Fitting an antibody to an EF-hand domain-containing protein

A glutamate stands on a helix in the middle of our site, with hydrophobic and polar neighbors around it. It belongs to our target, an EF-hand domain-containing protein from Planctomycetia, and our binder is an antibody Fv. Every structure and every change in binding here comes from computation, not measurement.

Here is the target: MTTLAAPTTWVESIGALRLPSRSDRRLRELMDRNNEGRLSPDEREELESLVELSESMSLVRAEALRLLGRSPQ

Here is the starting design: VH: EVQLVESGGGLVQPGGSLRLSCAASGFTFDSYYMHWVRQAPGKGLEWLGEIDTEDGSTDYADSVKGRFTISADTSKNTAYLQMNSLRAEDTAVYYCARNNGEFPLRYFAYWGQGTLVTVSS VL: DIQMTQSPSSLSASVGDRVTITCRASQDVDSLLAWYQQKPGKAPKLLIYSPGILASGVPSRFSGSGSGTDFTLTISSLQPEDFATYYCQQYISLPLTFGQGTKVEIK

Computed backbone of the complex, before any changes:
Amino acid sequence: MTTLAAPTTWVESIGALRLPSRSDRRLRELMDRNNEGRLSPDEREELESLVELSESMSLVRAEALRLLGRSPQ
Amino acid sequence: EVQLVESGGGLVQPGGSLRLSCAASGFTFDSYYMHWVRQAPGKGLEWLGEIDTEDGSTDYADSVKGRFTISADTSKNTAYLQMNSLRAEDTAVYYCARNNGEFPLRYFAYWGQGTLVTVSS
Amino acid sequence: DIQMTQSPSSLSASVGDRVTITCRASQDVDSLLAWYQQKPGKAPKLLIYSPGILASGVPSRFSGSGSGTDFTLTISSLQPEDFATYYCQQYISLPLTFGQGTKVEIK
């Protein structure tokens, strides 16, 4: 069991992590193509990679926000 | 190509034990978490636990913690659910499932067919 | 633990109807929500994840939306093969939890 002390501002910056705007736009384009049945096999691989990255960031962000909202005083 | 096959279900008396197997193929077994999910007759889905097949670490739902043990044998590409101190409410179809992608995102595109466990005197 | 509550528990509908199922989480699950379809005697089938991305092979009449605590699954024009039970599942934290299910029946 290992924990680290971190400044609140660092945890806040993790809580603000987002995909860069070009990556986010590409993800949205691929999602739309997928849901309209227009996704090529190469685009499927790209979509899955961007989703994995985006959702991994979401998990890390969720933990940061939990710590900020649930830290004892 | 990804295939999960459960086995080992059957009829068992209350207080008994049973070991279920989940044989996996079509993917790199030690790159994924394996999960067990059950469904009592006519009821919804209940997550039971997971194992990180790389390091053997596990997590369990409170309803089975202390009674059920998840393990894996990477040389056989097989996960196991050891069920002890079985109760009637453990009667269910037991599924194994794999998380999606190599990062452990815990939704399941791949499920086995299920194996029925009946706990009855 | 994050409780997932589906509404309605069951519904009756006709082929061609638009069907909406809601899923409410007791805590913020961000976008980390999946939907499954299950037919009797079969394993659940992944329909949607993240929460608006269709899984491979899922018809475009299915759509998912929402974020945070409130999510919806919509079938734009119900087909005979869509009569099944639908489950939502959060995957933000352990224990993983499912909604209680919504059974969609023929009217």
């Amino acid at each position: 069991m290992t924990t680290l002390a971190a400044p609140t501002t660092w945890v806040e910056s993790i809580g603000a992590l987002r995909l860069p705007s070009r990556s986010d736009r590409r993800l949205r384009e691929l999602m739309d193509r997928n849901n309209e049945g227009r996704l090529s096999p190469d685009e499927r691989e790209e979509l899955e990679s961007l989703v994995e990255l985006s959702e991994s960031m979401s998990l890390v962000r969720a933990e940061a926000l939990r710590l900020l909202g649930r830290s004892p005083q | 190509e990804v295939q999960l096959v459960e086995s080992g279900g059957g009829l068992v008396q209350p207080g008994g034990s049973l070991r279920l197997s989940c044989a996996a193929s079509g993917f790199t077994f030690d790159s994924y978490y394996m999960h067990w999910v059950r469904q009592a007759p006519g009821k919804g889905l209940e997550w039971l636990g997971e194992i990180d097949t790389e390091d053997g670490s596990t997590d369990y739902a409170d309803s089975v913690k202390g009674r059920f043990t998840i393990s894996a044998d990477t040389s056989k590409n097989t996960a196991y659910l050891q069920m002890n101190s079985l109760r009637a409410e453990d009667t269910a179809v037991y599924y194994c499932a794999r998380n999606n992608g190599e990062f452990p995102l815990r939704y399941f595109a791949y499920w086995g067919q299920g194996t029925l466990v009946t706990v009855s005197s | 633990d994050i409780q997932m509550t589906q509404s309605p528990s069951s519904l009756s509908a006709s082929v061609g109807d638009r069907v909406t199922i809601t899923c409410r989480a007791s805590q913020d699950v961000d976008s980390l929500l999946a939907w499954y379809q299950q037919k009797p005697g079969k394993a659940p089938k992944l329909l949607i994840y993240s929460p608006g991305i269709l899984a491979s092979g899922v018809p475009s009449r299915f759509s998912g939306s929402g974020s945070g605590t409130d999510f919806t699954l919509t079938i734009s024009s119900l087909q005979p093969e869509d009569f099944a039970t639908y489950y939502c599942q959060q995957y933000i934290s352990l224990p993983l939890t499912f909604g209680q299910g919504t059974k969609v029946e023929i009217k």

Numbering runs sequentially along each chain. Binder residues are marked heavy-chain or light-chain, and unmarked residues are the target's. That glutamate is Glu55, initially hydrogen-bonded to light-chain Ser50 and Tyr91. Each candidate is built on, and compared with, the best design so far, the incumbent.

We begin with heavy-chain Y107K/light-chain L32K. The tyrosine only grazes Val51 and Glu55, while the leucine rests against Glu55, Ser58 and Leu59. This candidate is predicted to engage the target about as tightly as the incumbent, which stays. Heavy-chain Lys107 forms a salt bridge with Glu55 and light-chain Lys32 hydrogen-bonds to Ser58, but light-chain Asp30 loses its salt bridge to Arg61. Gains and losses may cancel.

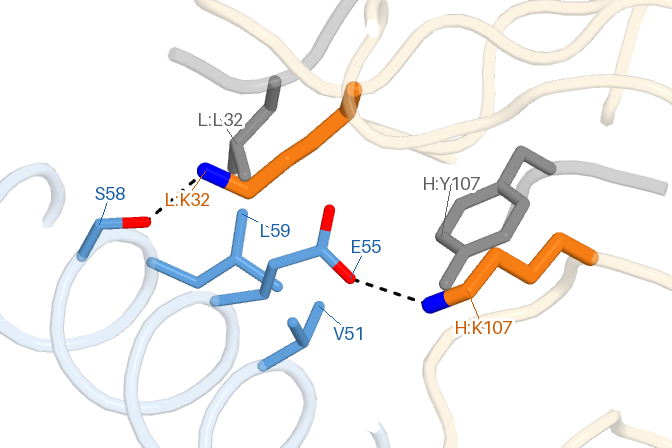
Heavy-chain Y107K/light-chain L32K near Glu55, Ser58 and Leu59, with old side chains gray, new ones orange and target residues blue. In every panel, a dashed line is a polar contact in that particular model; a bond that most other predictions lack is treated as absent in the text.

Next comes heavy-chain A109H, at a CDR-H3 position with no steady target contact. The predicted effect on binding is essentially nil, and we keep the alanine. The histidine finds no partner either.

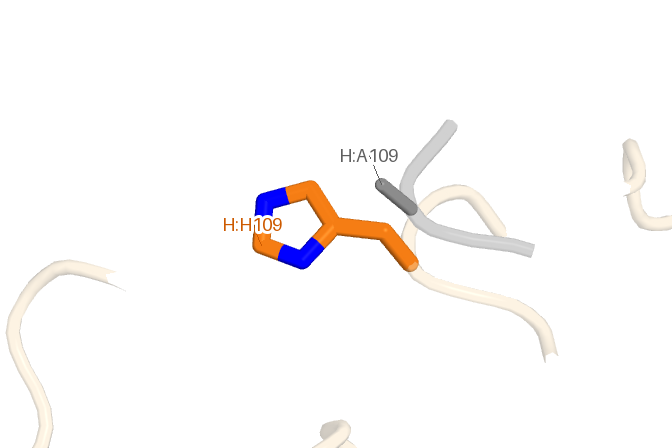
Heavy-chain A109H, with no target residue close enough to draw.

Now take light-chain I53N/L54Q in CDR-L2. The isoleucine lies against Met31 and Val51, and the leucine touches Asn35 while its backbone hydrogen-bonds to Asn34 and Asn35. Predicted recognition is far poorer, and we discard the pair. The variant cannot be placed reliably on the target, so we can only suspect that polar amides are poor substitutes for this hydrophobic surface.

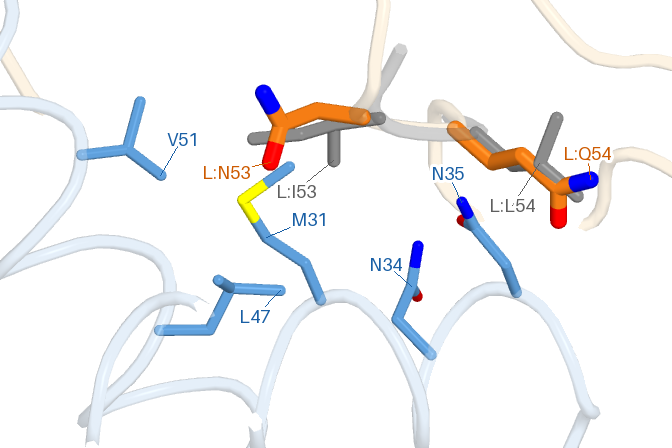
Light-chain I53N/L54Q laid onto the incumbent's pose, near Met31, Asn34, Asn35 and Val51.

Heavy-chain D30S changes a CDR-H1 aspartate with no lasting hold on the target. The candidate is expected to bind about as tightly as the incumbent, which remains. The serine also lies outside the interface, which probably explains the indifference.

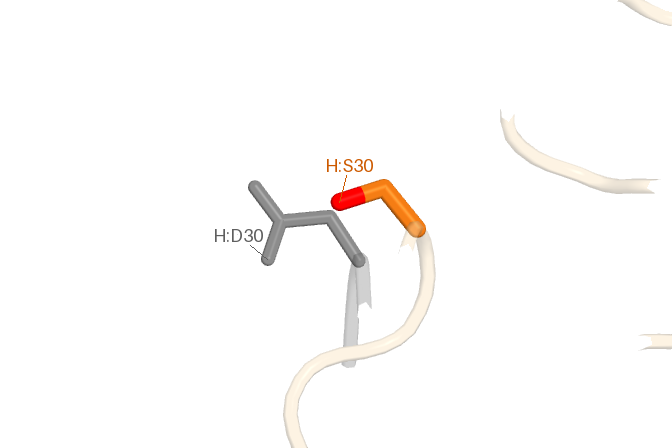
Heavy-chain D30S, with no target residue within drawing range.

Consider light-chain S50R/S56D. The first serine hydrogen-bonds to Glu55, and the second just brushes Arg44. The computed effect on binding is strongly unfavorable, so both serines stay. No trustworthy pose emerges. A long arginine may not fit where the small serine sits, though we cannot separate the mutations.

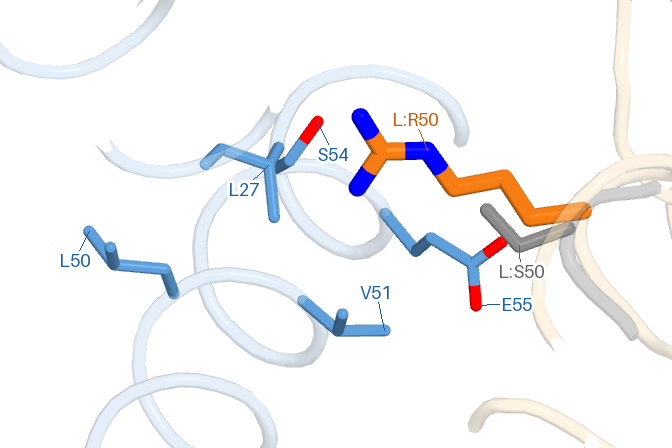
Light-chain S50R laid onto the incumbent's pose, near Val51, Ser54 and Glu55.

Heavy-chain Y107R returns to the tyrosine that skims Val51 and Glu55. Predicted recognition is better, and this becomes the incumbent. The arginine forms a salt bridge with Glu55. Light-chain Ser50 now touches that glutamate without a hydrogen bond, heavy-chain Phe103 lets go of Glu52, and light-chain Asp28 reaches Pro72. Since this mutation comes alone, it earns the credit, most likely through charge pairing.

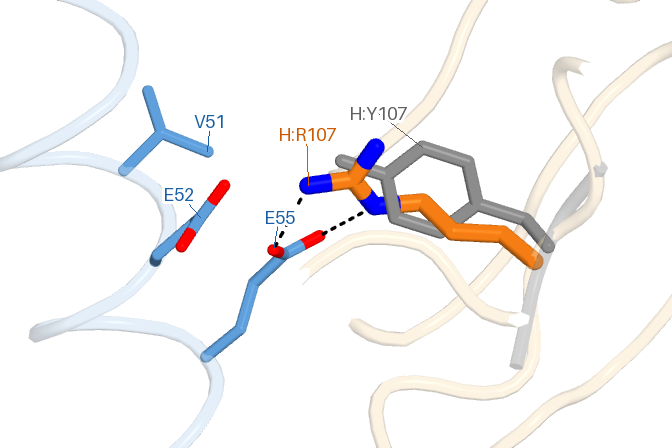
Heavy-chain Y107R beside Val51, Glu52 and Glu55.

On that background we try heavy-chain R107M/light-chain S50R, replacing the salt-bridging arginine and the serine resting on Glu55. The candidate is predicted to bind far less tightly, and is dropped. The methionine hardly reaches Glu55, while light-chain Arg50 touches it but hydrogen-bonds to Ser54. Apparently a positive charge at this other position does not replace the lost bridge.

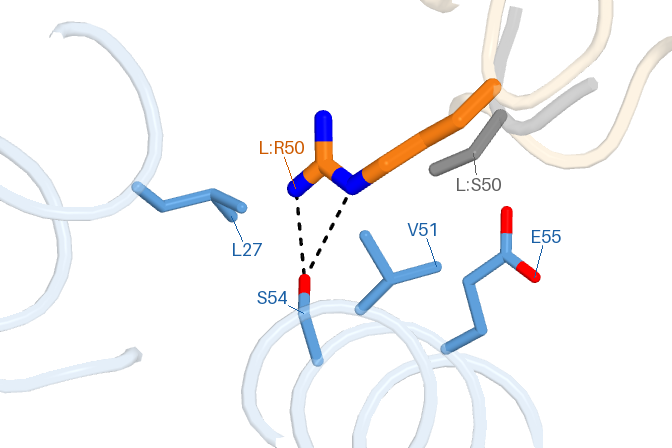
Light-chain S50R near Val51, Ser54 and Glu55.

In light-chain G52Y/I92P, the glycine is in faint contact with Asn35 and the isoleucine leans on Ala62. The predicted effect is unfavorable, and the incumbent stands. The tyrosine reaches Met31 and makes a backbone hydrogen bond to Asn35, but the proline leaves Ala62 and only grazes Leu59. That lost packing, or strain from replacing glycine, may outweigh the gain.

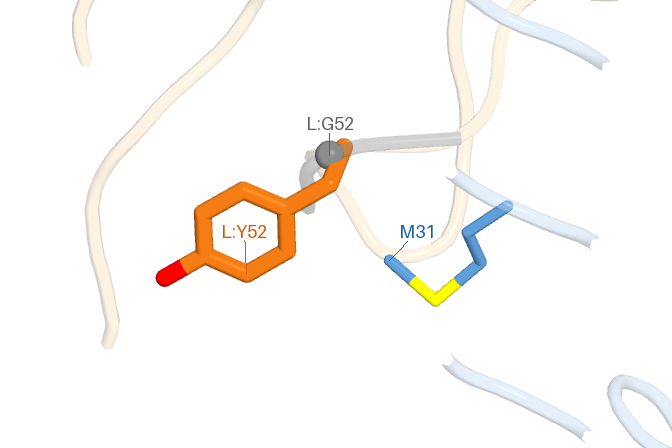
Light-chain G52Y beside Met31.

Next is light-chain L54S/Y91K. The leucine touches Asn35 and bonds to Asn34 through its backbone, while the tyrosine lies against Glu55 and hydrogen-bonds to it. Modelled recognition is much poorer, so neither is kept. The lysine does form a salt bridge with Glu55, but the serine loses its hold on the asparagines. Another charge pair seemingly cannot repay the lost packing and backbone bonding.

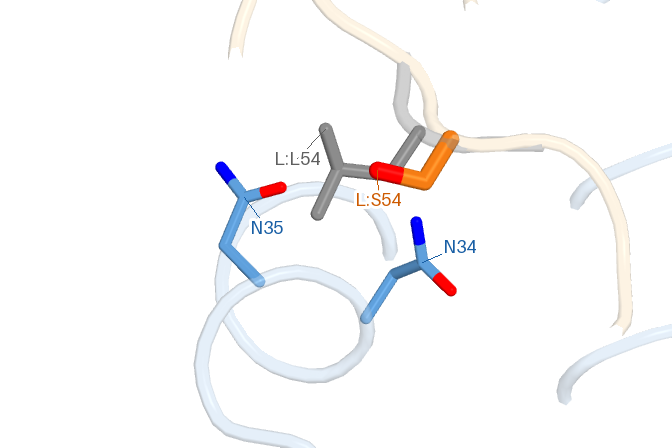
Light-chain L54S near Asn34 and Asn35.

Now heavy-chain F103Y/light-chain S50H. The phenylalanine covers Ser56 and Leu59, and the serine touches Glu55. This candidate is predicted to engage the target more tightly, and takes over as incumbent. The tyrosine keeps only Ser56, while the histidine hydrogen-bonds to Glu55 and contacts Met31 and Val51. A compact polar ring plausibly suits this mixed surface, although neither mutation is tested alone.

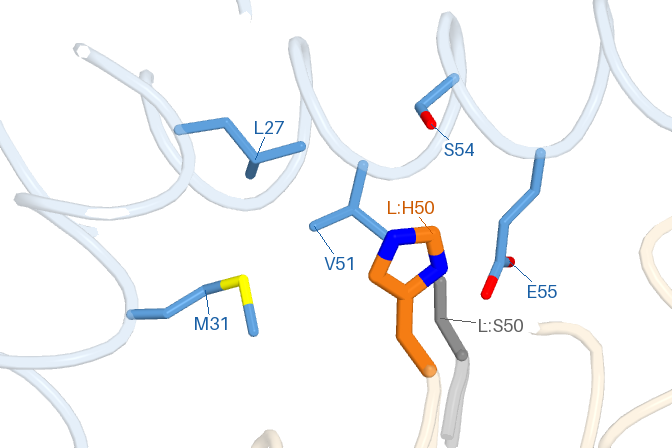
Light-chain S50H among Met31, Val51 and Glu55.

Light-chain L32F/I53L alters the leucine on Glu55, Ser58 and Leu59 and the isoleucine on Met31, Leu47 and Val51. The computed effect is strongly unfavorable, and we leave both behind. The new leucine keeps those partners and adds Asn34, but the phenylalanine loses Ser58. Light-chain Asp30 also loses its hydrogen bond to Ser58, and light-chain Ile92 leaves Ala62. Perhaps the bulky ring pushes these loops away.

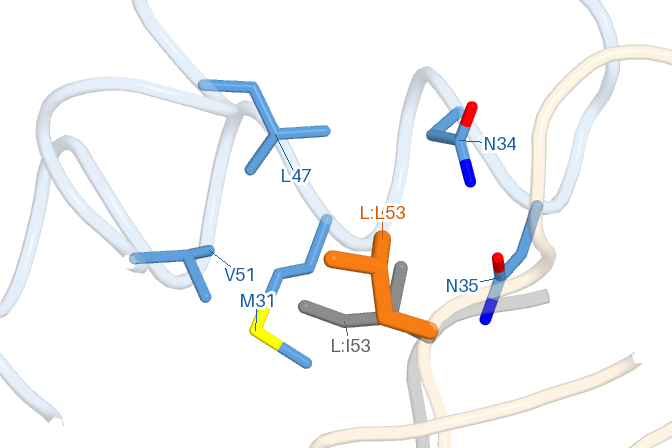
Light-chain I53L among Met31, Asn34, Leu47 and Val51.

With light-chain Y49G/L54P, we change a framework tyrosine resting on Val51 and the leucine bonded to Asn34 and Asn35. Predicted recognition is far poorer, and the incumbent holds. Glycine gives up Val51, proline loses the backbone bonds, and light-chain His50 and Gly52 lose their hydrogen bonds too. Removing a ring while constraining the backbone probably unsettles all of CDR-L2.

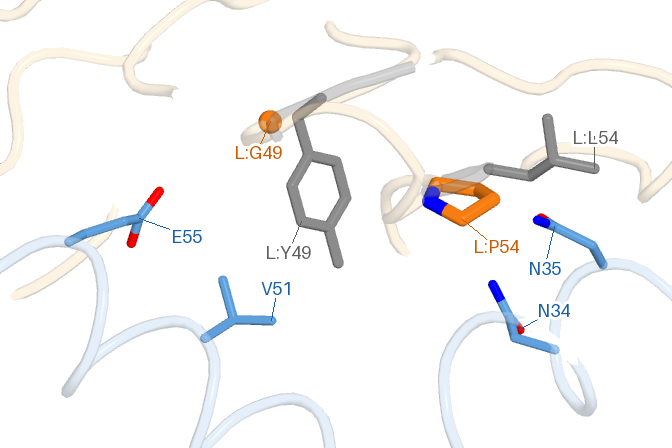
Light-chain Y49G/L54P near Asn34, Asn35, Val51 and Glu55.

Heavy-chain Y103H/R107Y replaces the tyrosine on Ser56 and the arginine paired with Glu55. The candidate is expected to bind less tightly, and is set aside. The histidine hydrogen-bonds to Glu52, but the restored tyrosine scarcely meets Glu55. Losing the salt bridge is the likely cost, consistent with our earlier single mutation there.

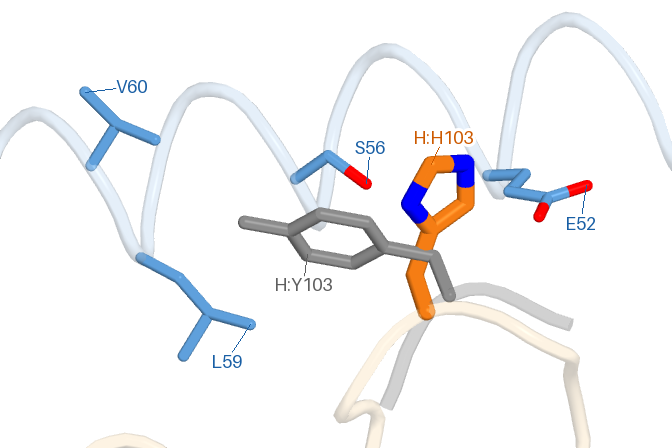
Heavy-chain Y103H near Glu52, Ser56 and Leu59.

Then comes heavy-chain E102K/light-chain P51Y. The glutamate brushes Glu52, and the proline has no steady contact. The predicted effect is favorable, and we have a new incumbent. The tyrosine settles against Met31, and light-chain Ile92 gains Ser58 and Leu59. The lysine finds no stable partner, but may relieve repulsion from Glu52. Either mutation could be responsible.

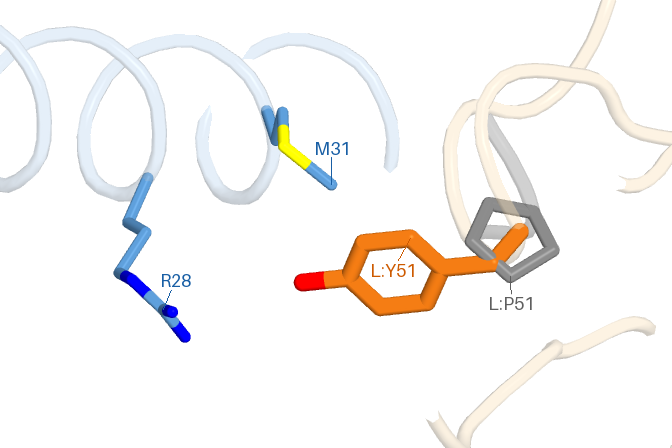
Light-chain P51Y beside Arg28 and Met31.

Light-chain H50R replaces the histidine that touches Met31 and hydrogen-bonds to Glu55. Predicted recognition is poorer, so histidine stays. The arginine again bonds to Ser54, with no salt bridge to Glu55, while light-chain Tyr51 loses Met31 and light-chain Tyr91 stops packing against Glu55. Arginine seems too long here, which fits both earlier candidates carrying it.

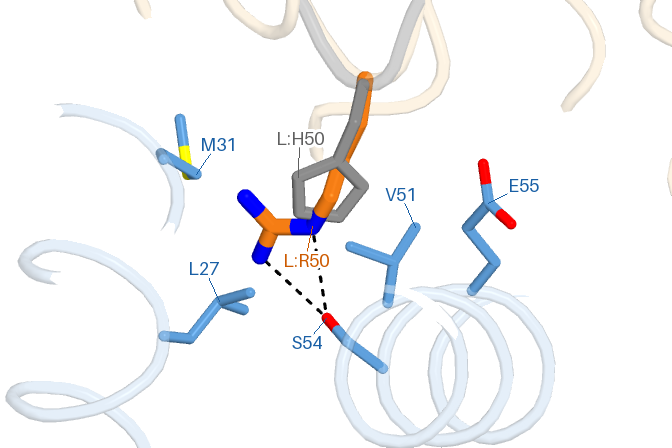
Light-chain H50R near Met31, Ser54 and Glu55.

Take light-chain D28R/S93I. The aspartate lies against Pro72 and Gln73, and the serine has no regular partner. This candidate is predicted to bind about as tightly as the incumbent, which we retain. The arginine only skims Gln73, the isoleucine skims Ala62, and light-chain Ile92 loses Ser58 and Leu59. These peripheral contacts may matter little.

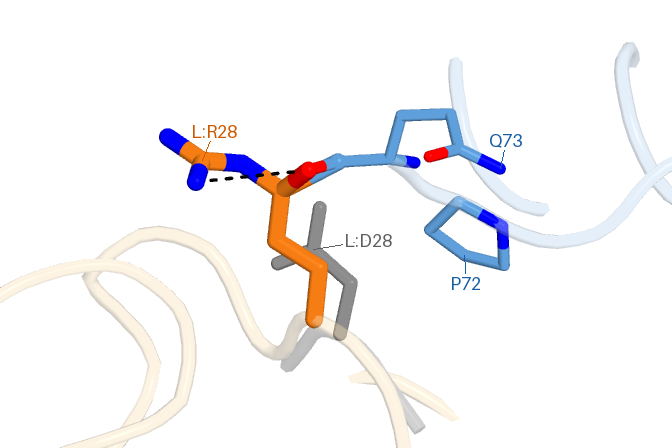
Light-chain D28R near Pro72 and Gln73.

Our best design therefore carries heavy-chain E102K/F103Y/Y107R and light-chain S50H/P51Y. It is predicted to bind far better than the start, with a confidently modelled interface.

Here is its sequence: VH: EVQLVESGGGLVQPGGSLRLSCAASGFTFDSYYMHWVRQAPGKGLEWLGEIDTEDGSTDYADSVKGRFTISADTSKNTAYLQMNSLRAEDTAVYYCARNNGKYPLRRFAYWGQGTLVTVSS VL: DIQMTQSPSSLSASVGDRVTITCRASQDVDSLLAWYQQKPGKAPKLLIYHYGILASGVPSRFSGSGSGTDFTLTISSLQPEDFATYYCQQYISLPLTFGQGTKVEIK

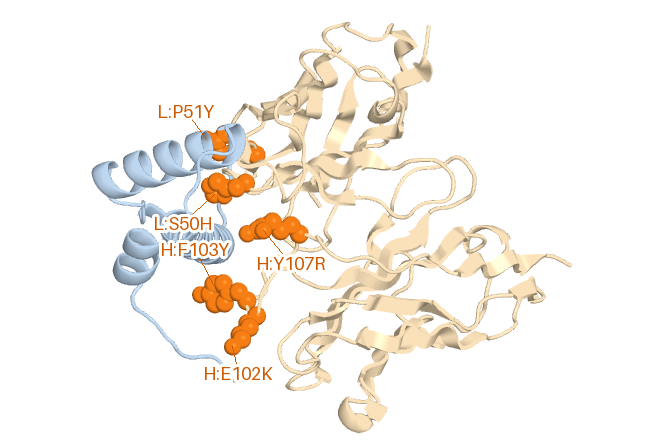
The final complex, with the target pale blue, the binder pale orange and side chains that differ from the start as orange spheres.

So what does this target want? The predictions favor surrounding Glu55 with a salt-bridging arginine at heavy-chain 107 and hydrogen-bonding rings, light-chain His50 and Tyr91, with heavy-chain Leu105 and light-chain Leu32 packed alongside. They favor hydrophobic cover for Met31 from light-chain Tyr51 and Ile53, and keeping light-chain Gly52 and Leu54, whose backbones meet the asparagines. Farther along the Glu55 helix, the favored design sets heavy-chain Tyr103 on Ser56, light-chain Ile92 on Leu59 and Ala62, and acidic light-chain Asp30 opposite Arg61.

The predictions argue against arginine at light-chain 50 and against giving up the charge at heavy-chain 107. On the evidence of paired mutations only, they also disfavor replacing light-chain Leu54 or Ile53, putting a bulky ring at light-chain 32, and removing the rings at light-chain 49 or 91. Above all, they favor placing a charge where it can reach its partner without disturbing the packing around it.